Scientist: The target is a putative protein serine/threonine phosphatase from Heliobacteriaceae: MKCPVQSIVRTDVGRVRKTNEDSYLIDCDDGLFVVADGMGGHEAGEVASALAVKAIASYWQEEREKAKGIHELEIACQKANYQIYQESQKNPKLSGMGTTVTALFVSQGSLMIAHVGDSRAYKMSLGKLHQLTLDHSFVEEMVRQGKITKEEAQAHPQRNVITRALGTHAEVKVDLIEEKWAYEDLVLLCTDGLTNLVTEQEIEEVFKIMVQPFQRDVLEKSADRLMELVLERGGHDNVTFLILWHEDQEGWSQ

The starting minibinder is: MTLEQKKEQVKEIFEEYKEYLKEAGEDKGERWEKLLVKYFIKEDATEEEKDELFDLERELFKQSQ

The two are predicted to dock like this:
């Protein structure tokens, strides 16, 4: 029996970029959700992020009859990495392309996450926003070593420098996270186009009074508010985010 | 990232701080650039070299405020 999951997506090229190189996947039936932030010239980033999403979705579909867990999600990301890498080696226009990936699989009250890069997964629980992923970025390493604060990292000139991406090497290290996802919790997956311009406190404020049963129209307005903030503050990059929640149905107790 | 993209990234980081590197001294600037190369291009920086790189980066960041 599948856990019914509802979703809202917002994606926008922003006010500066010419193309949207973010990609996403929403597969509520299989409990699979992905955001990917592509990089590379000549629209190569769009190719990389789309390939990541396609490769992960294809693996999940081919293995539909098998029990799936965190290791299968890791395998999906490794396959995506290799496919992107091979395409970058075959086509000079795609040389150097890569993408972030934050892939989330939901089964039986658990969140399973495979993560590379500086896109993020958050959980909103008991009125507080918790980042589930760790950014693979230059500034995050500095924060973890106590050299700068999280606040300083947000303002740092190198805040957008990532240290790990899918497709840039033949092999990649994928971070694996497993968490409980309570009925009352919201989940947010996003690319850095959101978090570079909207603080975690502001995101928390948008969602903090919401309780089950969540009303789709209210969550849609909240999503619109987050997008408004991004665009009002310059919309410097592509922005993509997904809001996920448990449907108000009898099946949740399973 | 290609080698050329990594080199451009290091160059952009260096250019961000070049005025503050002059105030910090030529020896610090040269050491910091070598550590950036080891971190981003060669990918062979030791934990001690990373620690040193991040200390220098913090100093330059604070000077740029």
């Amino acid at each position: 029996m599948k856990c019914p999951v509802q979703s809202i997506v917002r994606t926008d090229v922003g006010r500066v970029r010419k193309t949207n190189e973010d990609s996403y996947l929403i597969d509520c039936d299989d409990g699979l959700f992905v955001v990917a932030d592509g990089m590379g010239g000549h629209e190569a980033g769009e190719v990389a992020s789309a390939l990541a999403v396609k490769a992960i979705a294809s693996y999940w579909q081919e293995e539909r009859e098998k029990a799936k867990g965190i290791h299968e999600l890791e395998i999906a990301c490794q396959k995506a990495n290799y496919q992107i890498y091979q395409e970058s080696q075959k086509n000079p226009k795609l040389s150097g392309m890569g993408t972030t990936v934050t892939a989330l699989f939901v089964s039986q009250g658990s969140l399973m996450i495979a993560h590379v890069g500086d896109s993020r997964a958050y959980k909103m629980s008991l009125g507080k926003l918790h980042q589930l992923t760790l950014d693979h970025s230059f500034v995050e390493e500095m924060v973890r070593q106590g050299k700068i604060t999280k606040e300083e990292a947000q303002a740092h000139p190198q805040r957008n420098v990532i240290t790990r991406a899918l497709g840039t090497h033949a092999e990649v290290k994928v971070d694996l996270i497993e968490e409980k996802w309570a009925y009352e919790d919201l989940v947010l997956l996003c690319t850095d186009g959101l978090t570079n311009l909207v603080t975690e406190q502001e995101i928390e404020e948008v969602f903090k009074i919401m309780v089950q049963p969540f009303q789709r129209d209210v969550l849609e307005k909240s999503a619109d508010r987050l997008m408004e903030l991004v665009l009002e503050r310059g919309g410097h990059d592509n922005v993509t985010f997904l809001i996920l929640w448990h449907e108000d149905q009898e099946g949740w107790s399973q | 990232m290609t080698l050329e993209q990594k080199k451009e990234q290091v160059k952009e980081i260096f250019e961000e701080y070049k005025e503050y590197l002059k105030e910090a001294g030529e020896d610090k600037g040269e050491r910091w650039e070598k550590l950036l190369v080891k971190y981003f291009i060669k990918e062979d920086a030791t934990e001690e070299e990373k620690d040193e790189l991040f200390d220098l980066e913090r100093e330059l960041f604070k000077q740029s405020q």

Every structure and outcome here is predicted, and none comes from a binding measurement.

The binder's Glu57, in helix 3, rests against the target's Phe138, Met142 and His156. Is predicted binding worse or better with Glu57→Thr?

Colleague: Much worse. The mutant has no reliable docking position. Threonine is shorter and uncharged, so it may not replace glutamate's contacts in this setting.

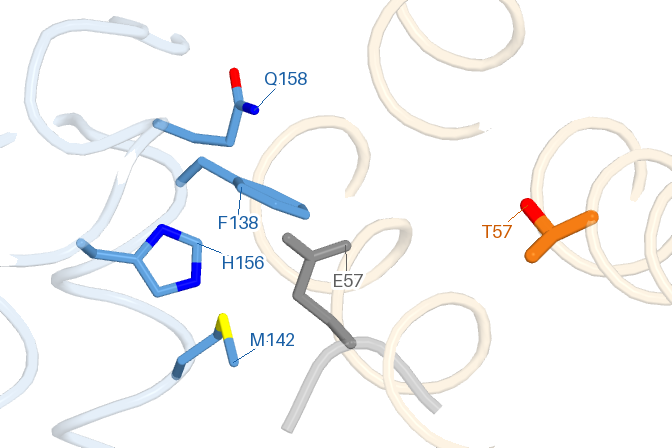
Glu57→Thr near target Phe138, Met142 and His156, with the old side chain gray, the new one orange and target residues blue. These views use one predicted model apiece and draw its polar contacts as dashes; the text goes by what most predictions agree on, which may be fewer bonds.

Scientist: Next come Gln5→Met, Glu16→Gly and Asp51→Arg together. On the target, Gln5 grazes Ser95 and Gly96, Glu16 touches Pro157, and Asp51 forms a salt bridge with Lys147. Does this mutant retain less predicted affinity than the running best?

Colleague: Yes, less, and its placement is uncertain. Arginine could repel Lys147 and glycine could loosen helix 1, but the effects can't be separated.

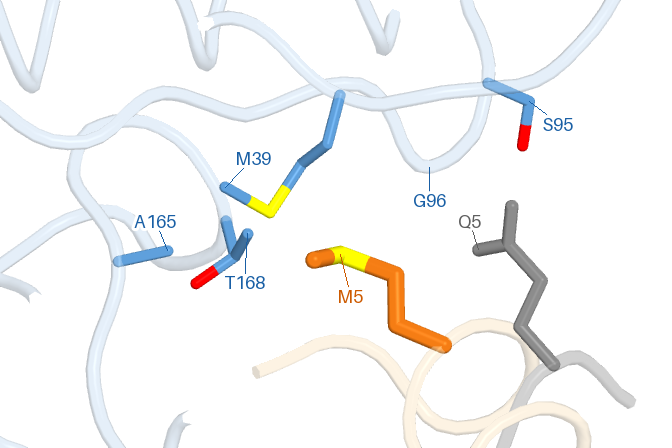
Gln5→Met near target Ser95 and Gly96.

Scientist: How is Glu57→Val expected to fare, at the position touching target Phe138, Met142 and His156?

Colleague: Far worse, with no settled binding mode. Valine has much the same short, branched shape as threonine, so dropping the hydroxyl apparently solves nothing.

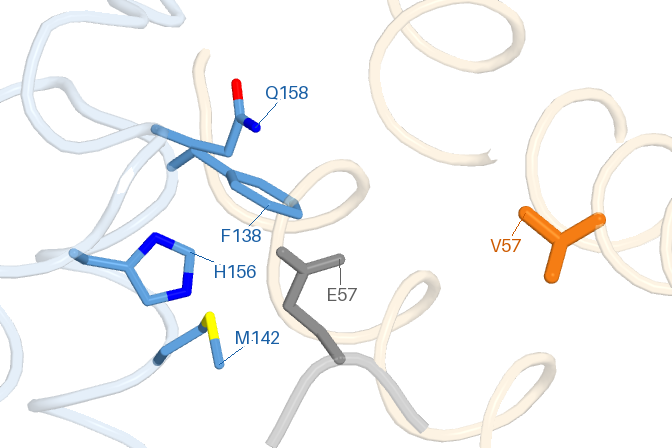
Glu57→Val beside target Phe138, Met142 and His156.

Scientist: Binder Phe54, also in helix 3, lies against the target's Phe138, Glu141, Met142, Gln145 and Lys147. How would Phe54→Leu change the modelled interaction?

Colleague: It would weaken it greatly, leaving no dependable complex. Leucine is hydrophobic too, but probably can't cover this patch as a flat ring does.

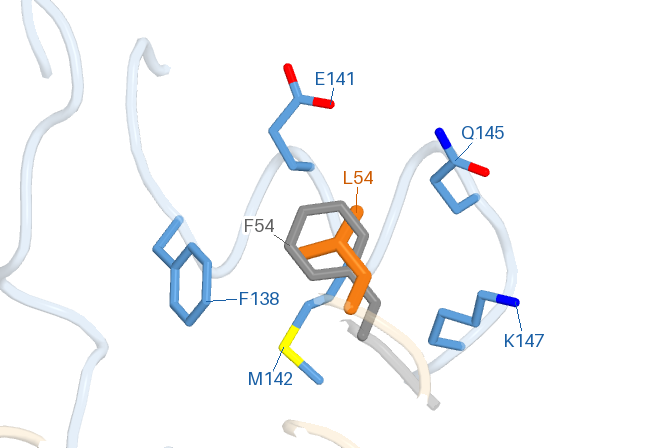
Phe54→Leu among target Phe138, Glu141, Met142, Gln145 and Lys147.

Scientist: Its neighbour Leu53 touches target Phe138. Where does Leu53→Tyr land in the predictions, relative to the running best?

Colleague: Far below it, without a clear docking position. A larger ring with a polar tip may crowd the space beside Phe138.

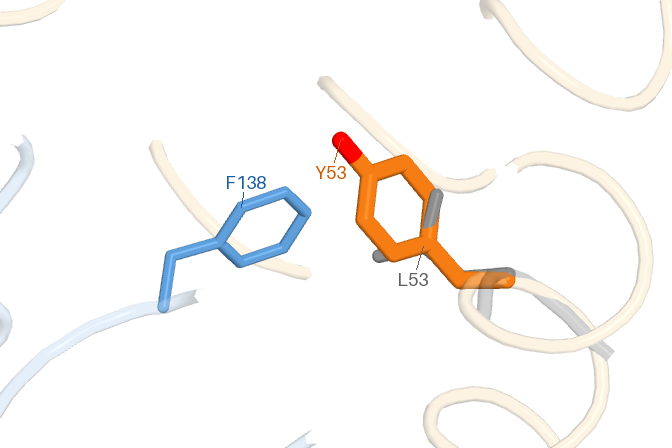
Leu53→Tyr next to target Phe138.

Scientist: Characterise the computed outcome of Phe54→Trp, at the ring nestled between the target's Phe138, Met142 and their neighbours.

Colleague: Severely impaired binding, with no convincing fit. Tryptophan keeps the aromatic character but adds bulk. Taken with leucine, that suggests the site is particular about size and shape.

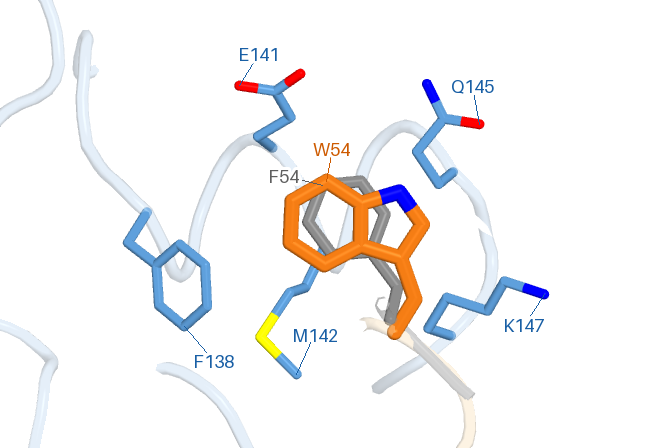
Phe54→Trp among target Phe138, Met142 and Lys147.

Scientist: Binder Glu16, in helix 1, leans on the target's Pro157. Is predicted binding worse or better with Glu16→Thr?

Colleague: Much better, and this becomes the running best. Thr16 keeps the Pro157 contact and adds a hydrogen bond to target Gln158, while binder Glu57 gains one to His156. A compact side chain with both a methyl and a hydroxyl seems to suit this loop, where a proline sits beside a polar amide.

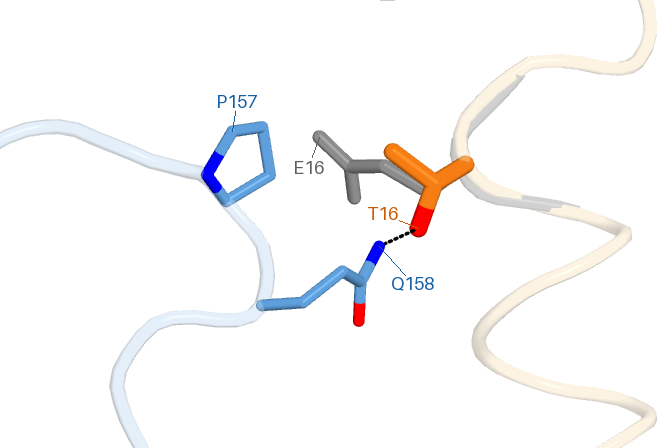
Glu16→Thr beside target Pro157 and Gln158.

Scientist: With Thr16 carried forward, Glu57 touches target Phe138 and Met142 and hydrogen-bonds to His156. Does Glu57→Thr now retain less predicted affinity than the running best?

Colleague: Yes, far less, and the binder's position becomes uncertain. Threonine probably can't reach His156, and nothing in this mutant seems to make up for that.

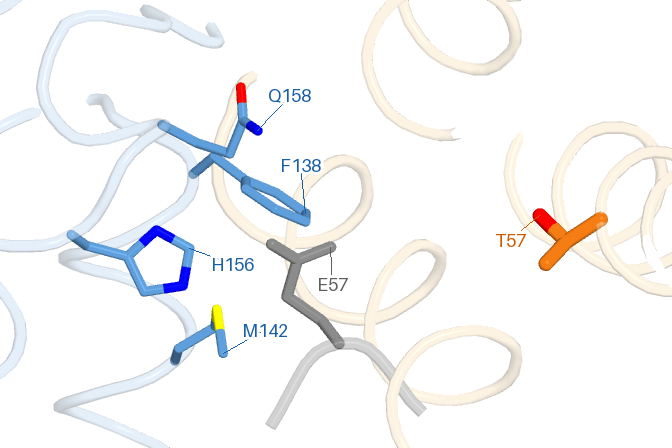
Glu57→Thr near target Phe138, Met142 and His156.

Scientist: Now combine Glu57→Thr, Arg58→Ser and Phe61→Tyr. Besides Glu57's contacts, Arg58 brushes the target's Met142, Lys147 and Ile148, and Phe61 rests on Glu152, His156 and Pro157. How is this mutant expected to fare?

Colleague: Far worse, with no trustworthy arrangement. Thr57 alone already causes a large drop on this background, so we learn only that the other two don't rescue it.

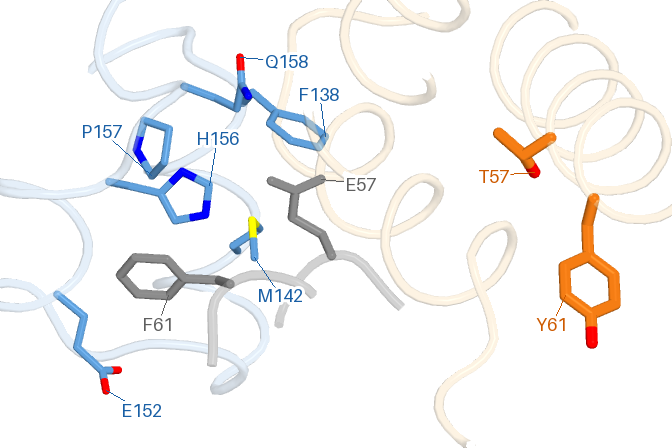
Glu57→Thr and Phe61→Tyr near target Met142, Glu152, His156 and Pro157.

Scientist: Binder Ile13, in helix 1, touches target Gln158, while Glu57 and Phe61 both meet His156. How would Ile13→Arg, Glu57→Asp and Phe61→Met change the modelled interaction?

Colleague: They would weaken it sharply, and no clear complex emerges. All three face the same target loop. The added charge, the shorter acid or the missing ring could each contribute.

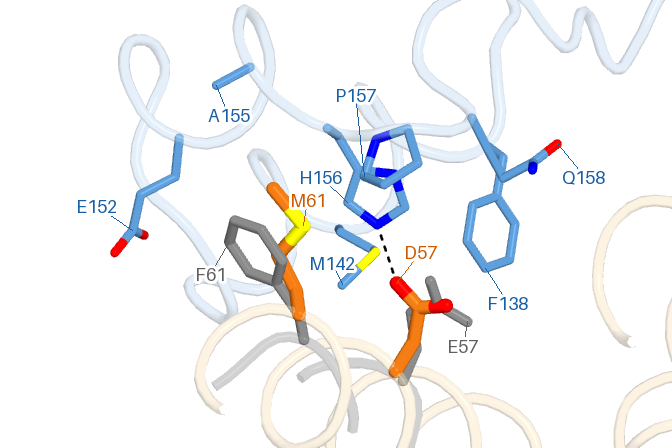
Glu57→Asp and Phe61→Met near target Glu152, His156 and Pro157.

Scientist: Back to Phe54 and its patch around target Phe138 and Met142. Where does Phe54→Thr land in the predictions?

Colleague: Far below the running best, with its docking unresolved. A small polar side chain would likely leave much of that patch uncovered.

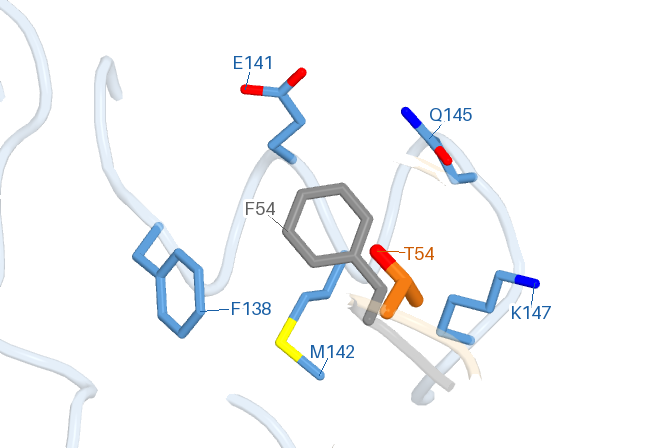
Phe54→Thr among target Phe138, Met142 and Lys147.

Scientist: Binder Lys6 skims the target's His169, Glu47 skims Gln145, and Phe54 sits on that same patch. Characterise the computed outcome of Lys6→Tyr, Glu47→Leu and Phe54→Trp.

Colleague: Heavily impaired binding, with no reliable placement. Trp54 alone was very costly in the starting design and may explain this, though the two peripheral mutations aren't tested separately.

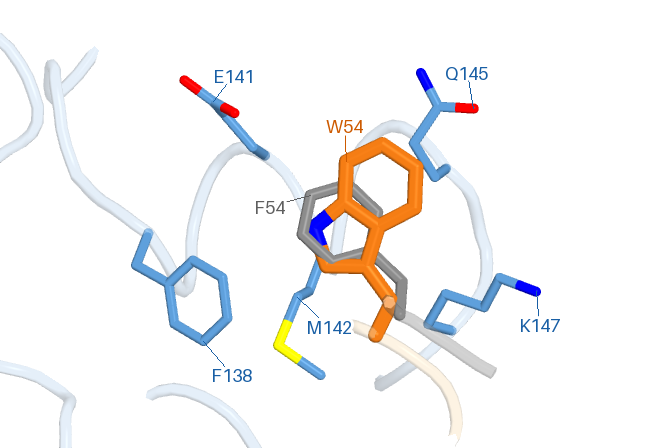
Phe54→Trp beside target Phe138, Glu141, Met142 and Gln145.

Scientist: Arg58, in helix 3, makes only glancing contact with target Met142, Lys147 and Ile148. Is predicted binding worse or better with Arg58→Ser alone?

Colleague: Neither; it's about unchanged, so Arg58 stays. Ser58 touches Lys147 and hydrogen-bonds to its backbone, which may just offset whatever the long arginine provided.

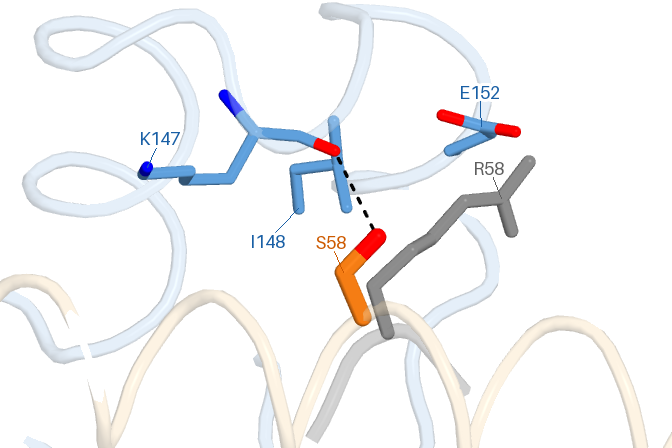
Arg58→Ser near target Lys147 and Ile148.

Scientist: Glu12, in helix 1, has no lasting contact with the target. Does Glu12→Lys retain less predicted affinity than the running best?

Colleague: No, about the same, and it isn't kept. Lys12 makes no consistent contact either, which is probably why reversing the charge matters so little.

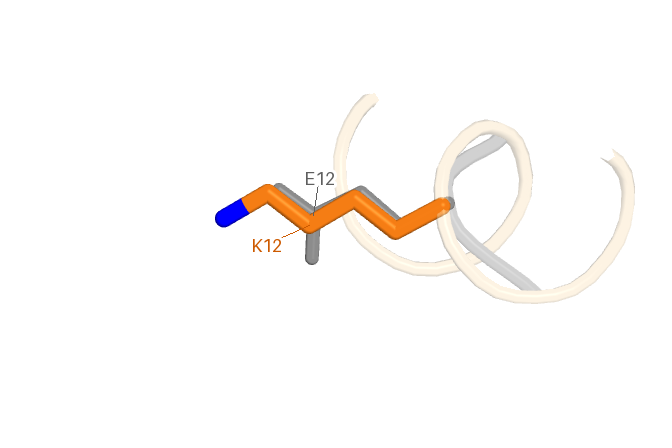
Glu12→Lys, with no target residue close enough to be drawn.

Scientist: How is Glu57→Phe expected to fare, replacing the side chain that touches target Phe138 and Met142 and bonds to His156?

Colleague: Far worse, and the docking is ambiguous. A ring might seem a good match for those hydrophobic neighbours, but it gives up the hydrogen bond and may be too bulky.

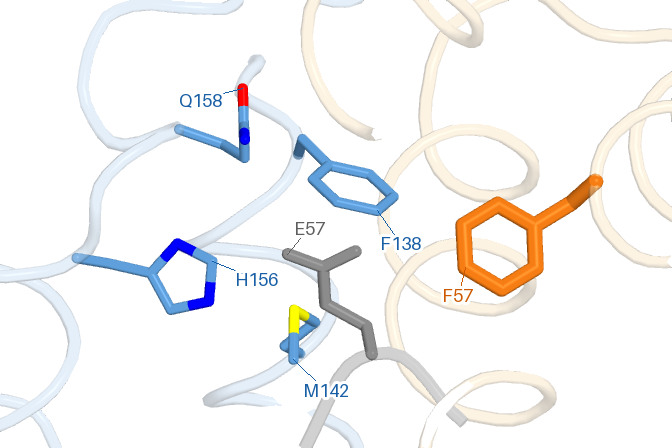
Glu57→Phe beside target Phe138, Met142 and His156.

Scientist: Binder Lys50 lightly touches the target's Glu141 and Gln145, Asp55 forms a salt bridge with Lys147, and Glu57 bonds to His156. How would Lys50→Arg, Asp55→Glu and Glu57→Leu change the modelled interaction?

Colleague: They would weaken it greatly, leaving no well-defined complex. The first two preserve charge, whereas leucine can't make the His156 bond. That makes it the natural suspect, but it isn't isolated.

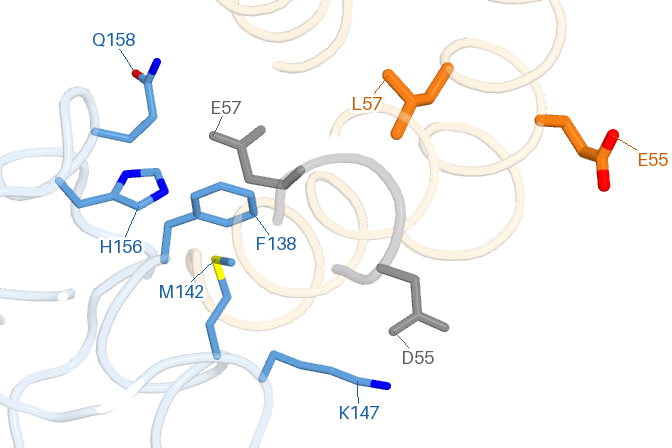
Glu57→Leu and Asp55→Glu near target Phe138, Met142, Lys147 and His156.

Scientist: Now take Phe14→Tyr in helix 1, Trp32→Phe in helix 2, and Glu57→Thr. Neither Phe14 nor Trp32 steadily touches the target, while Glu57 meets Phe138, Met142 and His156. Where does this mutant land in the predictions?

Colleague: Far above the running best, so all three carry forward. Thr57 keeps Phe138 and Met142 but loses His156, and binder Tyr17 now packs against target Gln158 and hydrogen-bonds to it. Tyr14 and Phe32 remain out of steady contact. Since Thr57 alone was far worse on the same background, one or both of them must change the picture. Perhaps they adjust how the binder's helices pack, but the contacts don't establish that.

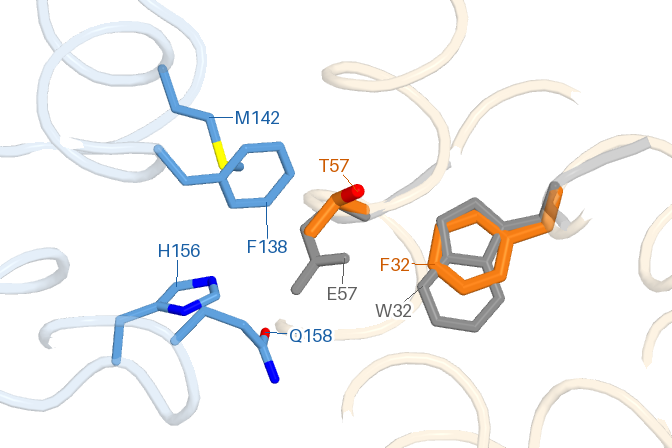
Glu57→Thr and Trp32→Phe, with target Phe138, Met142, His156 and Gln158.

Scientist: In this running best, Arg58 lies against target Lys147. Characterise the computed outcome of Arg58→Ile.

Colleague: Greatly impaired binding, with no secure placement. Serine was tolerated here on the previous background, so this site may prefer a polar side chain to a branched hydrophobic one, although the changed background could also matter.

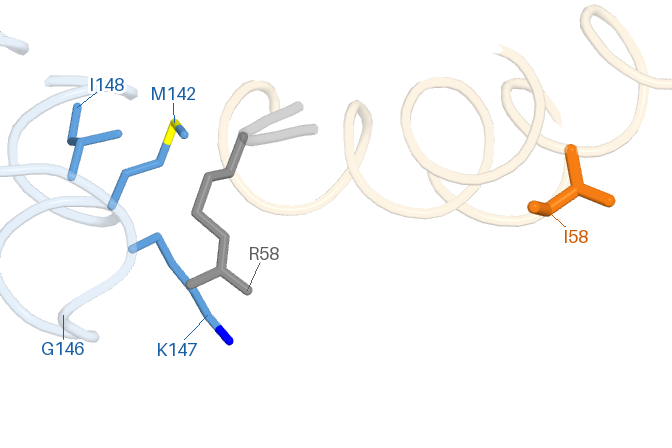
Arg58→Ile near target Met142, Lys147 and Ile148.

Scientist: Which design is best overall?

Colleague: The one with Phe14→Tyr, Glu16→Thr, Trp32→Phe and Glu57→Thr. It is predicted to bind far better than the start, with a confidently modelled interface.

Its sequence is: MTLEQKKEQVKEIYETYKEYLKEAGEDKGERFEKLLVKYFIKEDATEEEKDELFDLTRELFKQSQ

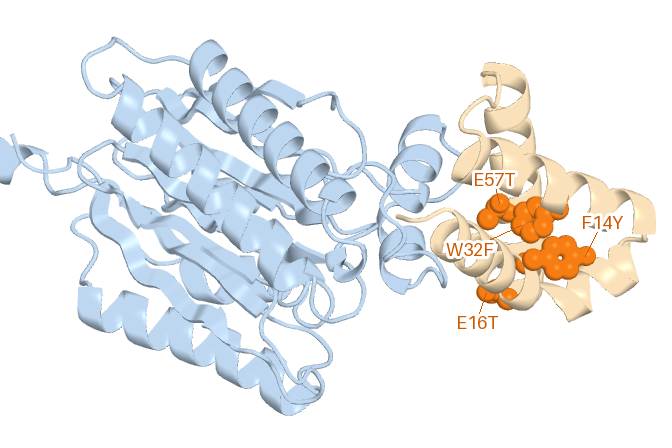
The whole final complex, with the target pale blue, the binder pale orange and side chains that differ from the start as orange spheres.

Scientist: What does this target want from a binder?

Colleague: The predictions favor close, mostly hydrophobic packing around the target's Phe138, supplied by binder Tyr39, Phe40, Leu53, Phe54 and Thr57, with Tyr39 also hydrogen-bonding to target Glu141. Phenylalanine suits position 54 better than leucine, tryptophan or threonine, and leucine suits 53 better than tyrosine.

Along the target's His156 to Gln158 loop, they favor packing combined with hydrogen bonds. Binder Thr16 and Tyr17 offer hydroxyls to Gln158, while Ile13 and Phe61 supply nonpolar surface. Binder Asp51 and Asp55 pair with target Lys147, so acids look appropriate there, though neither is changed on its own.

They argue against isoleucine at binder position 58, where arginine or serine is tolerated, and against replacing Glu57 by itself. Threonine is favored at 57 only in the company of Tyr14 and Phe32, so those three are best kept together.